The target is a PqqD family protein from Leptolyngbya.

Target sequence: MLKHPQITLTDSLLNQQKYQIADDVLYRQVDTEAILLSISGGAYYSLNETSIYIWDALKNQQPLASAVDRILDEYDVERTQVLTDLQQVLQDLSAYGLISPVNLE

Starting nanobody, numbered sequentially along its chain: QVQLVESGGGLVQPGGSLRLSCAASGSTVSLYDHGWYRQAPGKQRELVAHITSSGITLYADSVKGRFTISRDNAKNTVYLQMNSLKPEDTAVYYCNEREAIPVLPGIHKLGPPRSWGQGTQVTVSS

Computed backbone of the complex, before any changes:
Amino acid sequence: MLKHPQITLTDSLLNQQKYQIADDVLYRQVDTEAILLSISGGAYYSLNETSIYIWDALKNQQPLASAVDRILDEYDVERTQVLTDLQQVLQDLSAYGLISPVNLE
Amino acid sequence: QVQLVESGGGLVQPGGSLRLSCAASGSTVSLYDHGWYRQAPGKQRELVAHITSSGITLYADSVKGRFTISRDNAKNTVYLQMNSLKPEDTAVYYCNEREAIPVLPGIHKLGPPRSWGQGTQVTVSS
């Protein structure tokens, strides 16, 4: 089974790439976790505590670097680990139609 | 073949309450996801509330805090409790049933609706 190549994010890419959220995404946060549902995307996805910061940045059309900064400010983790986790969340959300990249011209 | 029958609609004044029922036959409701949708005249059908087979509930922003989706497995029925009703809630309400397939940790793919009900009218008017 072919897998998408792993994407390595840099701080520059975090500020330049934008994503749009599918039009019909519903969101529910329960304590420190959340669930996203898209009927048009045909899927739902569970967000852990730190992935909620990523979603907030996408929803508010803020740079993803701001989500990384918030995670580093609140958690004792390495920046490279945060970028790896962010890359995986973006790949999963995109693969199941919850977000799509926006071309910047 | 899965059949869903909605009931419980009617005419109610603003601020009132109604409970809609979606009775299923030909399936076991605890094994599937269910959604309540509504369609006002001239508008597209929109999702109002969703309940996963594991019992997680989600709501459109327009109804959060006022509507509650629930399931009674013994009666094989899905409910929508609608409180604090407003004129903009006036619509035909439909339920559906979908398979949810776990494809990765934390990710479920939704199948197409296995069935739709025929709808029940809710009218909120003074």
């Amino acid at each position: 089974m072919l897998k998408h190549p792993q994407i390595t994010l840099t701080d520059s890419l975090l500020n330049q790439q934008k994503y749009q959220i599918a039009d019909d995404v519903l969101y529910r946060q329960v304590d420190t976790e959340a669930i996203l549902l898209s009927i048009s995307g045909g899927a739902y996805y569970s967000l852990n505590e730190t992935s909620i910061y990523i979603w907030d940045a996408l929803k508010n059309q803020q740079p993803l670097a701001s989500a990384v900064d918030r995670i580093l400010d609140e958690y004792d983790v390495e920046r490279t680990q945060v970028l790896t986790d962010l890359q995986q969340v973006l790949q999963d959300l995109s693969a199941y139609g919850l977000i799509s990249p926006v071309n910047l011209e | 073949q899965v059949q869903l029958v909605e009931s419980g609609g009617g005419l109610v004044q603003p601020g009132g309450s109604l409970r809609l029922s979606c009775a299923a036959s030909g399936s076991t409701v605890s094994l599937y996801d269910h959604g309540w949708y509504r369609q006002a005249p001239g508008k597209q059908r929109e999702l109002v509330a969703h309940i996963t087979s594991s019992g997680i509930t989600l709501y459109a922003d327009s109804v959060k805090g006022r509507f509650t989706i629930s399931r009674d497995n013994a009666k094989n029925t899905v409910y929508l409790q609608m409180n604090s009703l407003k004129p903009e809630d006036t619509a035909v309400y439909y339920c559906n049933e979908r398979e949810a397939i776990p494809v990765l940790p934390g990710i479920h793919k939704l199948g197409p609706p296995r069935s739709w009900g025929q709808g029940t009218q809710v009218t909120v008017s003074s």

All structures and outcomes here are computed predictions, with nothing measured in a lab.

## Candidate 1: H108W

Q: The claim is that H108W improves predicted binding over the starting design, our incumbent. Agree or disagree?

A: Disagree; it is predicted to bind worse. In the binder's CDR3, His108 rests against target Tyr44, and their backbones share a hydrogen bond. The tryptophan variant cannot be placed reliably, so its contacts offer no explanation.

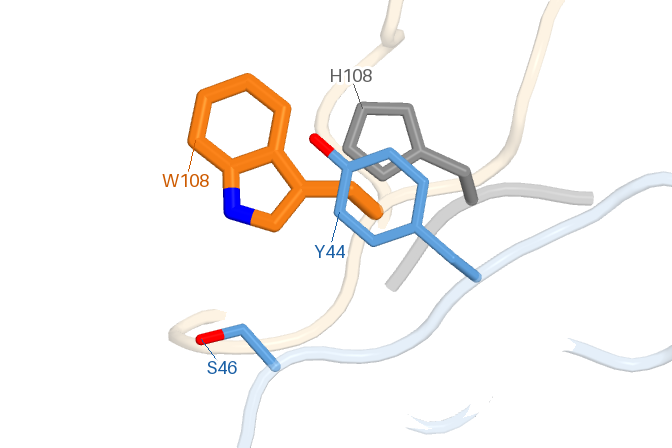
H108W near target Tyr44 and Ser46, with the old side chain gray, the new one orange and target residues blue. Each close-up shows one of several predicted models, with close polar atoms joined by dashes; some don't hold up in repeat predictions, and the text doesn't count them.

## Candidate 2: H108T

Q: How does H108T compare with the incumbent in predicted affinity?

A: It falls short, and its binding geometry is uncertain. Threonine may cover target Tyr44 less well than histidine does. Size alone seems a poor guide, since a larger and a smaller side chain both lose in this design.

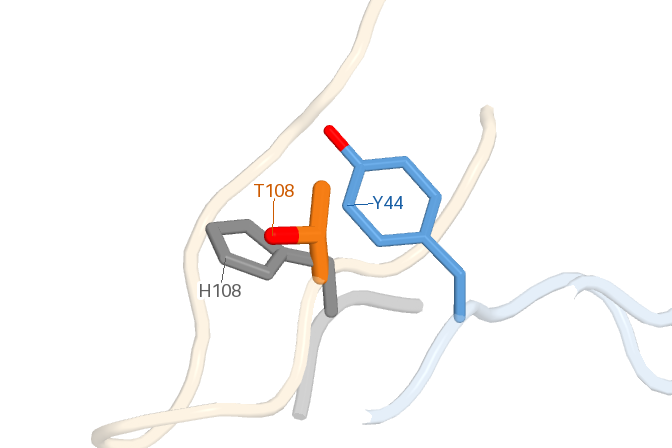
H108T beside target Tyr44.

## Candidate 3: L110P

Q: Is any binding penalty predicted from L110P?

A: Yes, a large one. Binder Leu110 touches target Gly42 and Tyr44 and makes a backbone hydrogen bond with Gly42. No dependable complex emerges with proline, whose rigid ring and missing amide hydrogen may disrupt that pairing.

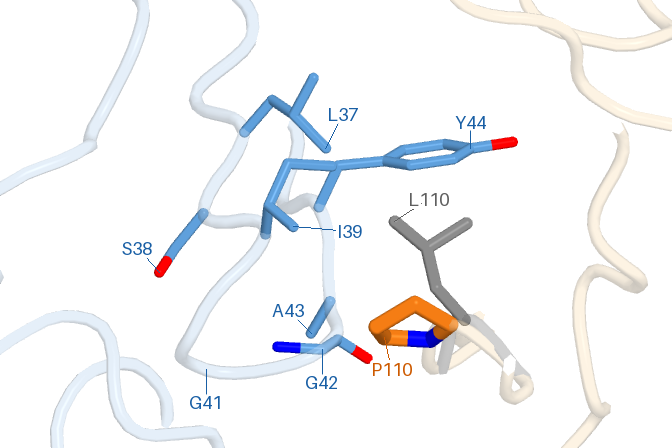
L110P laid onto the incumbent's pose, near target Gly42 and Tyr44.

## Candidate 4: I56L/I107M/L110N

Q: Suppose I56L/I107M/L110N is called a better predicted binder than the incumbent. Do you agree?

A: No, it fares worse and has no clear placement. In the incumbent, Ile56 meets target Ile35, while Ile107 meets target Tyr45 and Tyr96. Polar asparagine may replace binder Leu110 poorly against target Tyr44, but any of the three edits could be responsible.

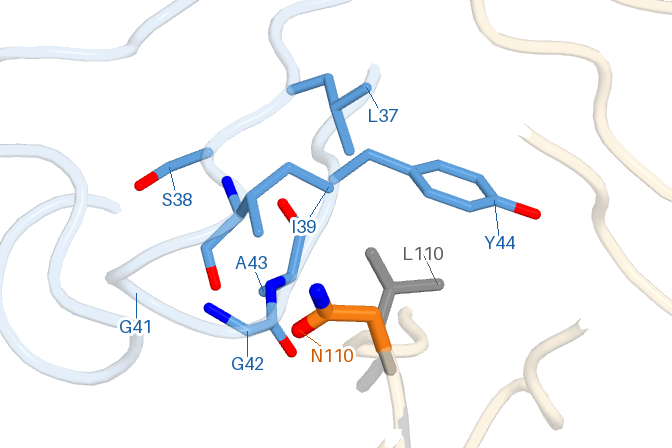
L110N laid onto the incumbent's pose, near target Gly42 and Tyr44.

## Candidate 5: I107F

Q: Where does I107F stand against the incumbent in modelled affinity?

A: About level, so isoleucine stays. Binder Phe107 keeps target Tyr45 and Tyr96 and also reaches Ala43. Elsewhere, binder Gly106 gains a hydrogen bond to target Ser46, while binder Leu58 loses target Tyr27. The site appears to accept a ring without rewarding it.

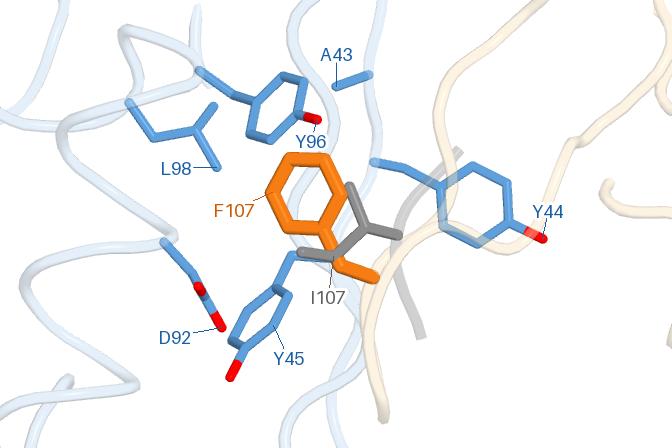
I107F among target Ala43, Tyr45 and Tyr96.

## Candidate 6: T52L

Q: Does T52L carry a predicted binding penalty?

A: No, it brings a gain and becomes the incumbent. Binder position 52, in CDR2, contacts target Tyr44 both before and after. Leucine is longer and lacks threonine's hydroxyl, so it probably offers that aromatic ring a better nonpolar surface.

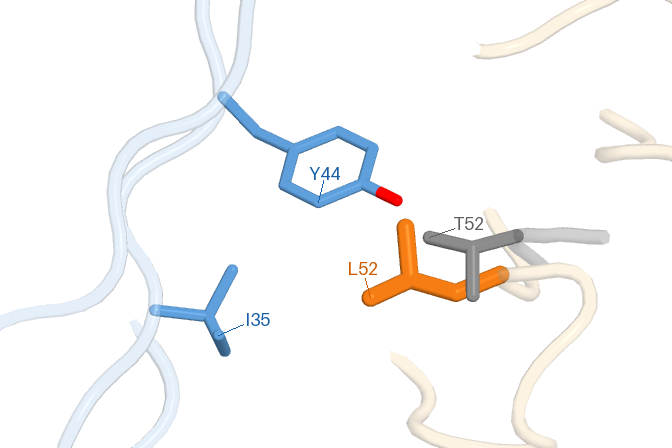
T52L beside target Ile35 and Tyr44.

## Candidate 7: I56M/V103I/K109L

Q: The claim is that I56M/V103I/K109L beats the incumbent in predicted binding. Agree or disagree?

A: Disagree; it does worse. Binder Met56 keeps the incumbent's contacts with target Val30 and Ile35, and binder Ile103 stays against target Tyr96. Leu109, like the lysine it replaces, only grazes the target. The added hydrophobicity finds no firm new partner, and binder Ile107 loses target Asp92, though no single cause is isolated.

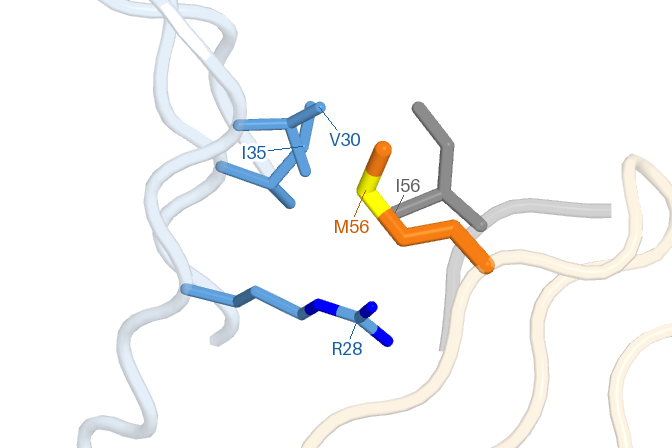
I56M near target Arg28, Val30 and Ile35.

## Candidate 8: G106R

Q: How does the expected affinity of G106R compare with the incumbent's?

A: It falls far short. Binder Gly106 pairs its backbone with that of target Ser46, whereas the arginine variant has no trustworthy placement. In this design, the loop may struggle to accommodate a long, charged side chain.

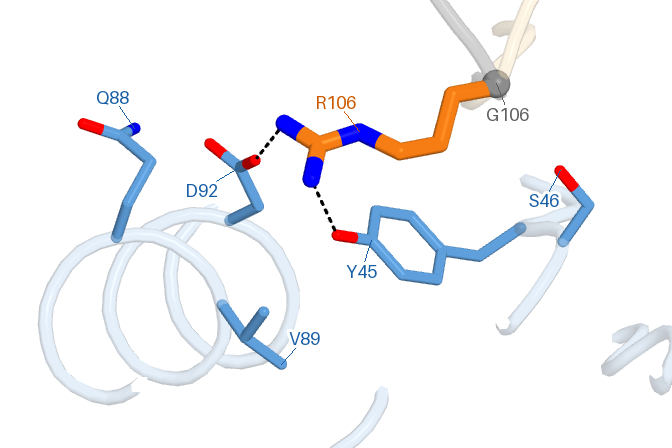
G106R near target Tyr45, Ser46 and Asp92.

## Candidate 9: L58D

Q: Is there a predicted cost to binding from L58D?

A: Yes, a heavy one. Binder Leu58 lies across target Leu26, Tyr27, Arg28, Ile35 and Leu37. With aspartate the complex becomes uncertain. Burying a charge on this largely hydrophobic patch probably costs more than the nearby arginine can repay.

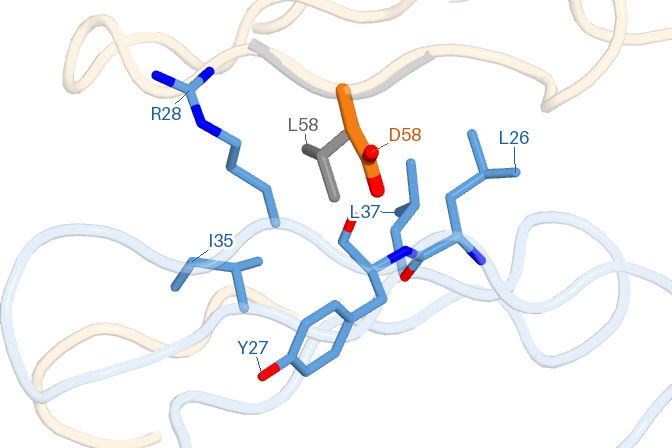
L58D laid onto the incumbent's pose, near target Leu26, Arg28, Ile35 and Leu37.

## Candidate 10: I107K

Q: Would you agree or disagree that I107K improves on the incumbent's predicted binding?

A: Disagree; it is about equal and is not kept. Binder Ile107 touches target Tyr45, Asp92 and Tyr96, whereas lysine retains only Tyr96 and forms no salt bridge with Asp92. This position appears tolerant.

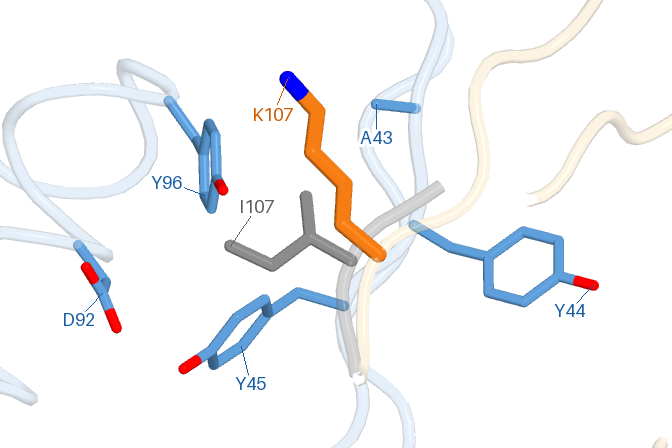
I107K near target Tyr45, Asp92 and Tyr96.

## Candidate 11: L52I/L58M/A100L

Q: How does L52I/L58M/A100L measure up to the incumbent in predicted affinity?

A: It is far worse, with no reliable docked arrangement. Binder Leu52 and Ala100 both touch target Tyr44, and binder Leu58 covers the patch around target Leu37. Reshaping all three may crowd these surfaces, but their effects cannot be separated.

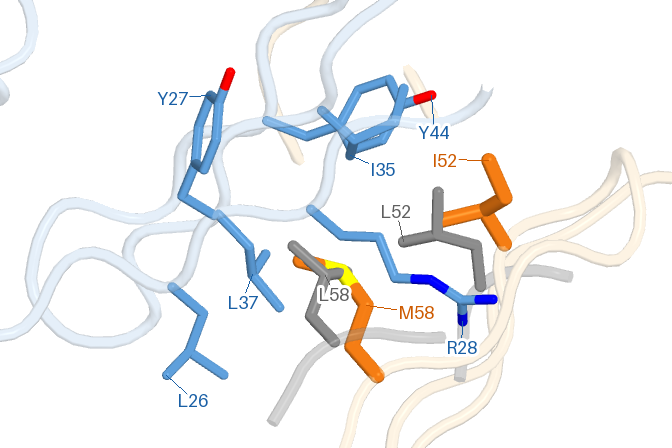
L58M and L52I near target Leu26, Ile35, Leu37 and Tyr44.

## Candidate 12: V103T

Q: Any predicted binding penalty from V103T?

A: None, and no bonus either, so valine stays. Binder Val103 rests on target Tyr96, which the similarly shaped but more polar threonine only brushes. That contact seems to contribute little.

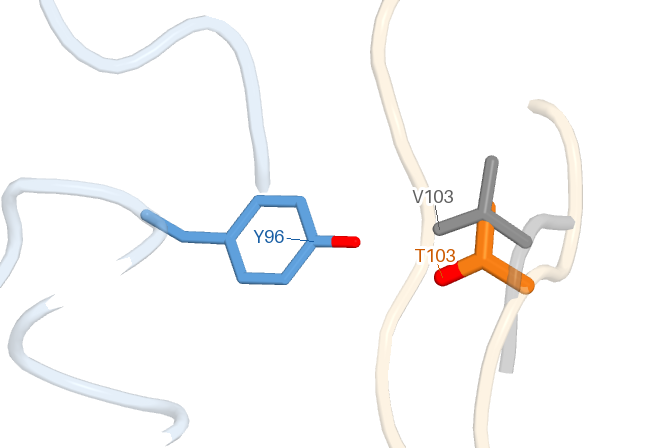
V103T beside target Tyr96.

## Candidate 13: L52G/Y59F/V103G

Q: The claim is that L52G/Y59F/V103G is a better predicted binder than the incumbent. Agree or disagree?

A: Disagree; it is far worse, and its placement is unresolved. The glycines remove binder side chains that meet target Tyr44 and Tyr96, while binder Tyr59 only skims target Leu26 before the edit. Lost packing and looser loops are plausible joint causes.

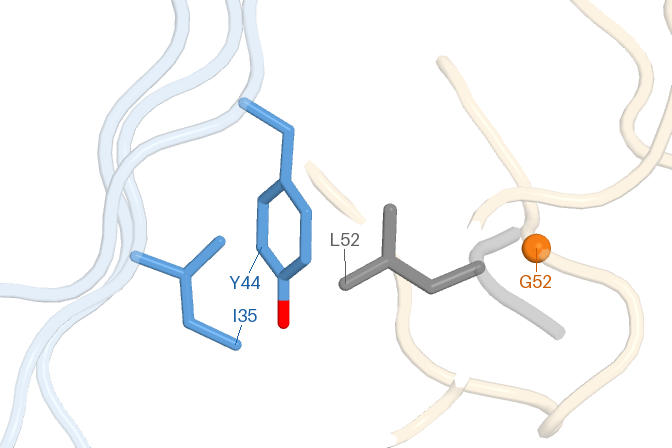
L52G beside target Ile35 and Tyr44.

## Candidate 14: L52Y

Q: How does L52Y compare with the incumbent in computed affinity?

A: It falls far behind. Binder Leu52 fits against target Tyr44, but tyrosine yields no convincing complex. Its hydroxyl-tipped ring may be hard to accommodate in these largely nonpolar surroundings.

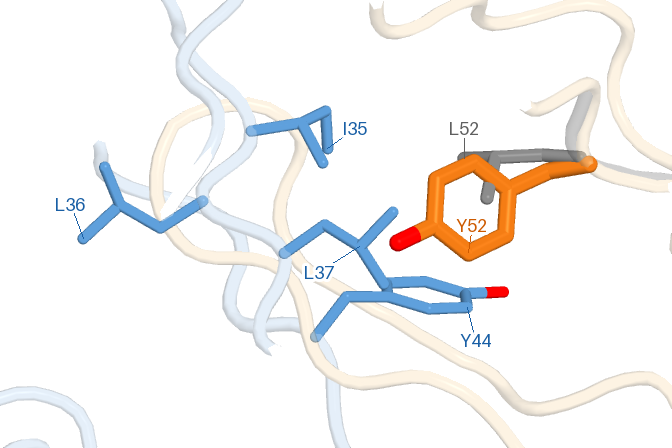
L52Y laid onto the incumbent's pose, near target Ile35, Leu37 and Tyr44.

## Candidate 15: L58I/G106R/H108W

Q: Is any binding penalty predicted from L58I/G106R/H108W?

A: None; it is an improvement, and all three edits join T52L in the incumbent. Binder Arg106 keeps glycine's backbone pairing with target Ser46 and adds further hydrogen bonds to that residue. It also lies against target Tyr45, Ser46 and Asn48 and forms a salt bridge with target Glu33.

Binder Trp108 preserves histidine's backbone bond and packing with target Tyr44 and extends to Ser46. Binder Ile58 holds leucine's patch except for target Tyr27, while binder Leu47 loses target Leu26.

G106R and H108W each lose when tried alone, so context matters. Perhaps the two side chains settle around target Ser46 together, but no single edit can take the credit.

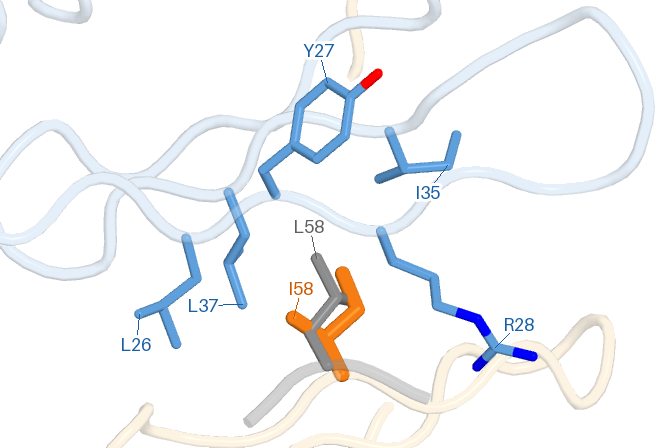
L58I among target Leu26, Tyr27, Arg28, Ile35 and Leu37.

## Candidate 16: R106V

Q: Suppose R106V is said to raise predicted affinity above the incumbent's. Do you agree?

A: No, it lowers it greatly and leaves the complex in doubt. Valine cannot reproduce binder Arg106's salt bridge to target Glu33 or offer side-chain hydrogen bonds. Its branching may also strain the backbone pairing with target Ser46.

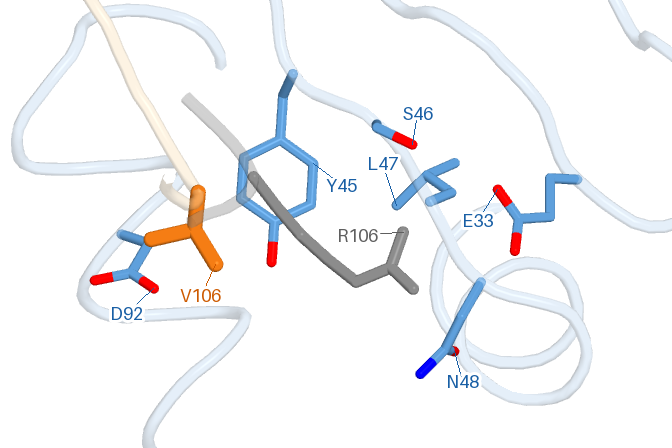
R106V laid onto the incumbent's pose, near target Glu33, Ser46 and Asn48.

## Candidate 17: L52F

Q: Where does L52F stand against the incumbent in predicted affinity?

A: It matches closely, so leucine stays. Binder Phe52 keeps target Tyr44 and adds Ile35 and Leu37, while binder Ile58 trades target Ile35 for Tyr27. Packing seems redistributed without being improved. The contrast with tyrosine suggests that the hydroxyl is the difficulty, although the two rings are tested in different incumbents.

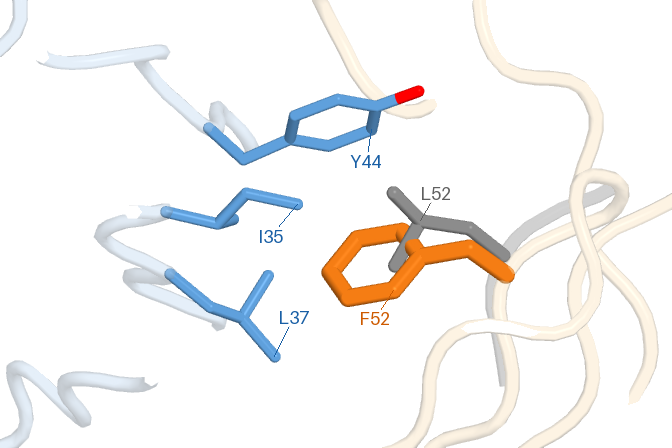
L52F among target Ile35, Leu37 and Tyr44.

## Candidate 18: L104G

Q: Does L104G bring a predicted binding penalty?

A: No, it brings a gain and is kept. Binder Leu104 only grazes target Asp92 and Tyr96, and glycine makes no lasting contact, while binder Leu52 gains target Ile35. The local contacts do not explain the gain, though glycine may let CDR3 settle with less strain.

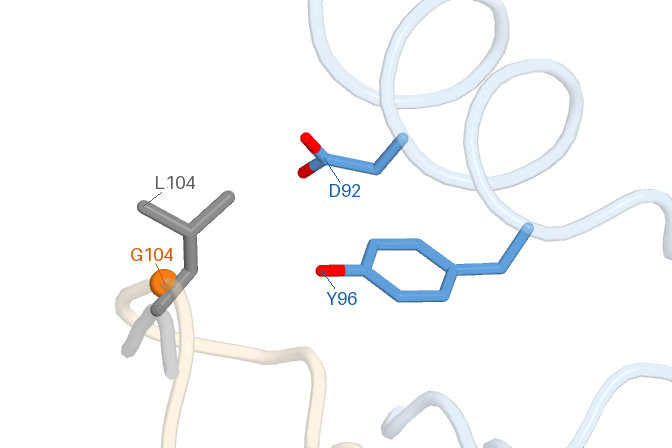
L104G near target Asp92 and Tyr96.

## The resulting design

The best design overall carries T52L/L58I/L104G/G106R/H108W. It is predicted to bind far better than the start, with a confidently modelled interface.

Final sequence: QVQLVESGGGLVQPGGSLRLSCAASGSTVSLYDHGWYRQAPGKQRELVAHILSSGITIYADSVKGRFTISRDNAKNTVYLQMNSLKPEDTAVYYCNEREAIPVGPRIWKLGPPRSWGQGTQVTVSS

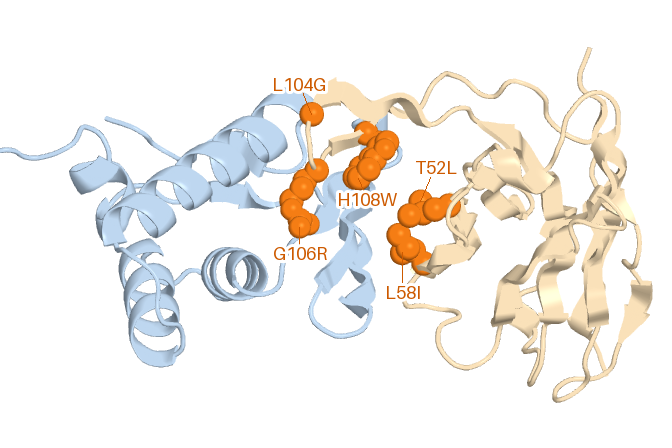
The whole final complex, with the target pale blue, the binder pale orange and side chains that differ from the start as orange spheres.

## What does this target want from a binder?

The predictions favor a CDR3 whose backbone at 106, 108 and 110 pairs with target Ser46, Tyr44 and Gly42, respectively. They favor leucine at 110, along with arginine at 106 reaching target Glu33 and tryptophan at 108. Those last two show a benefit only when introduced together with Ile58.

In CDR2, they favor nonpolar side chains: leucine or phenylalanine at 52 against target Ile35 and Tyr44, and leucine or isoleucine at 58 over target Leu26, Ile35 and Leu37. Binder Thr57, never varied, supplies hydrogen bonds to target Arg28. Binder positions 103 and 107 tolerate some change, and 104 does better as glycine than as leucine.

The predictions argue against aspartate at 58, tyrosine at 52, valine at 106, threonine at 108 and proline at 110. They also caution against assuming that an edit behaves the same alone as in combination.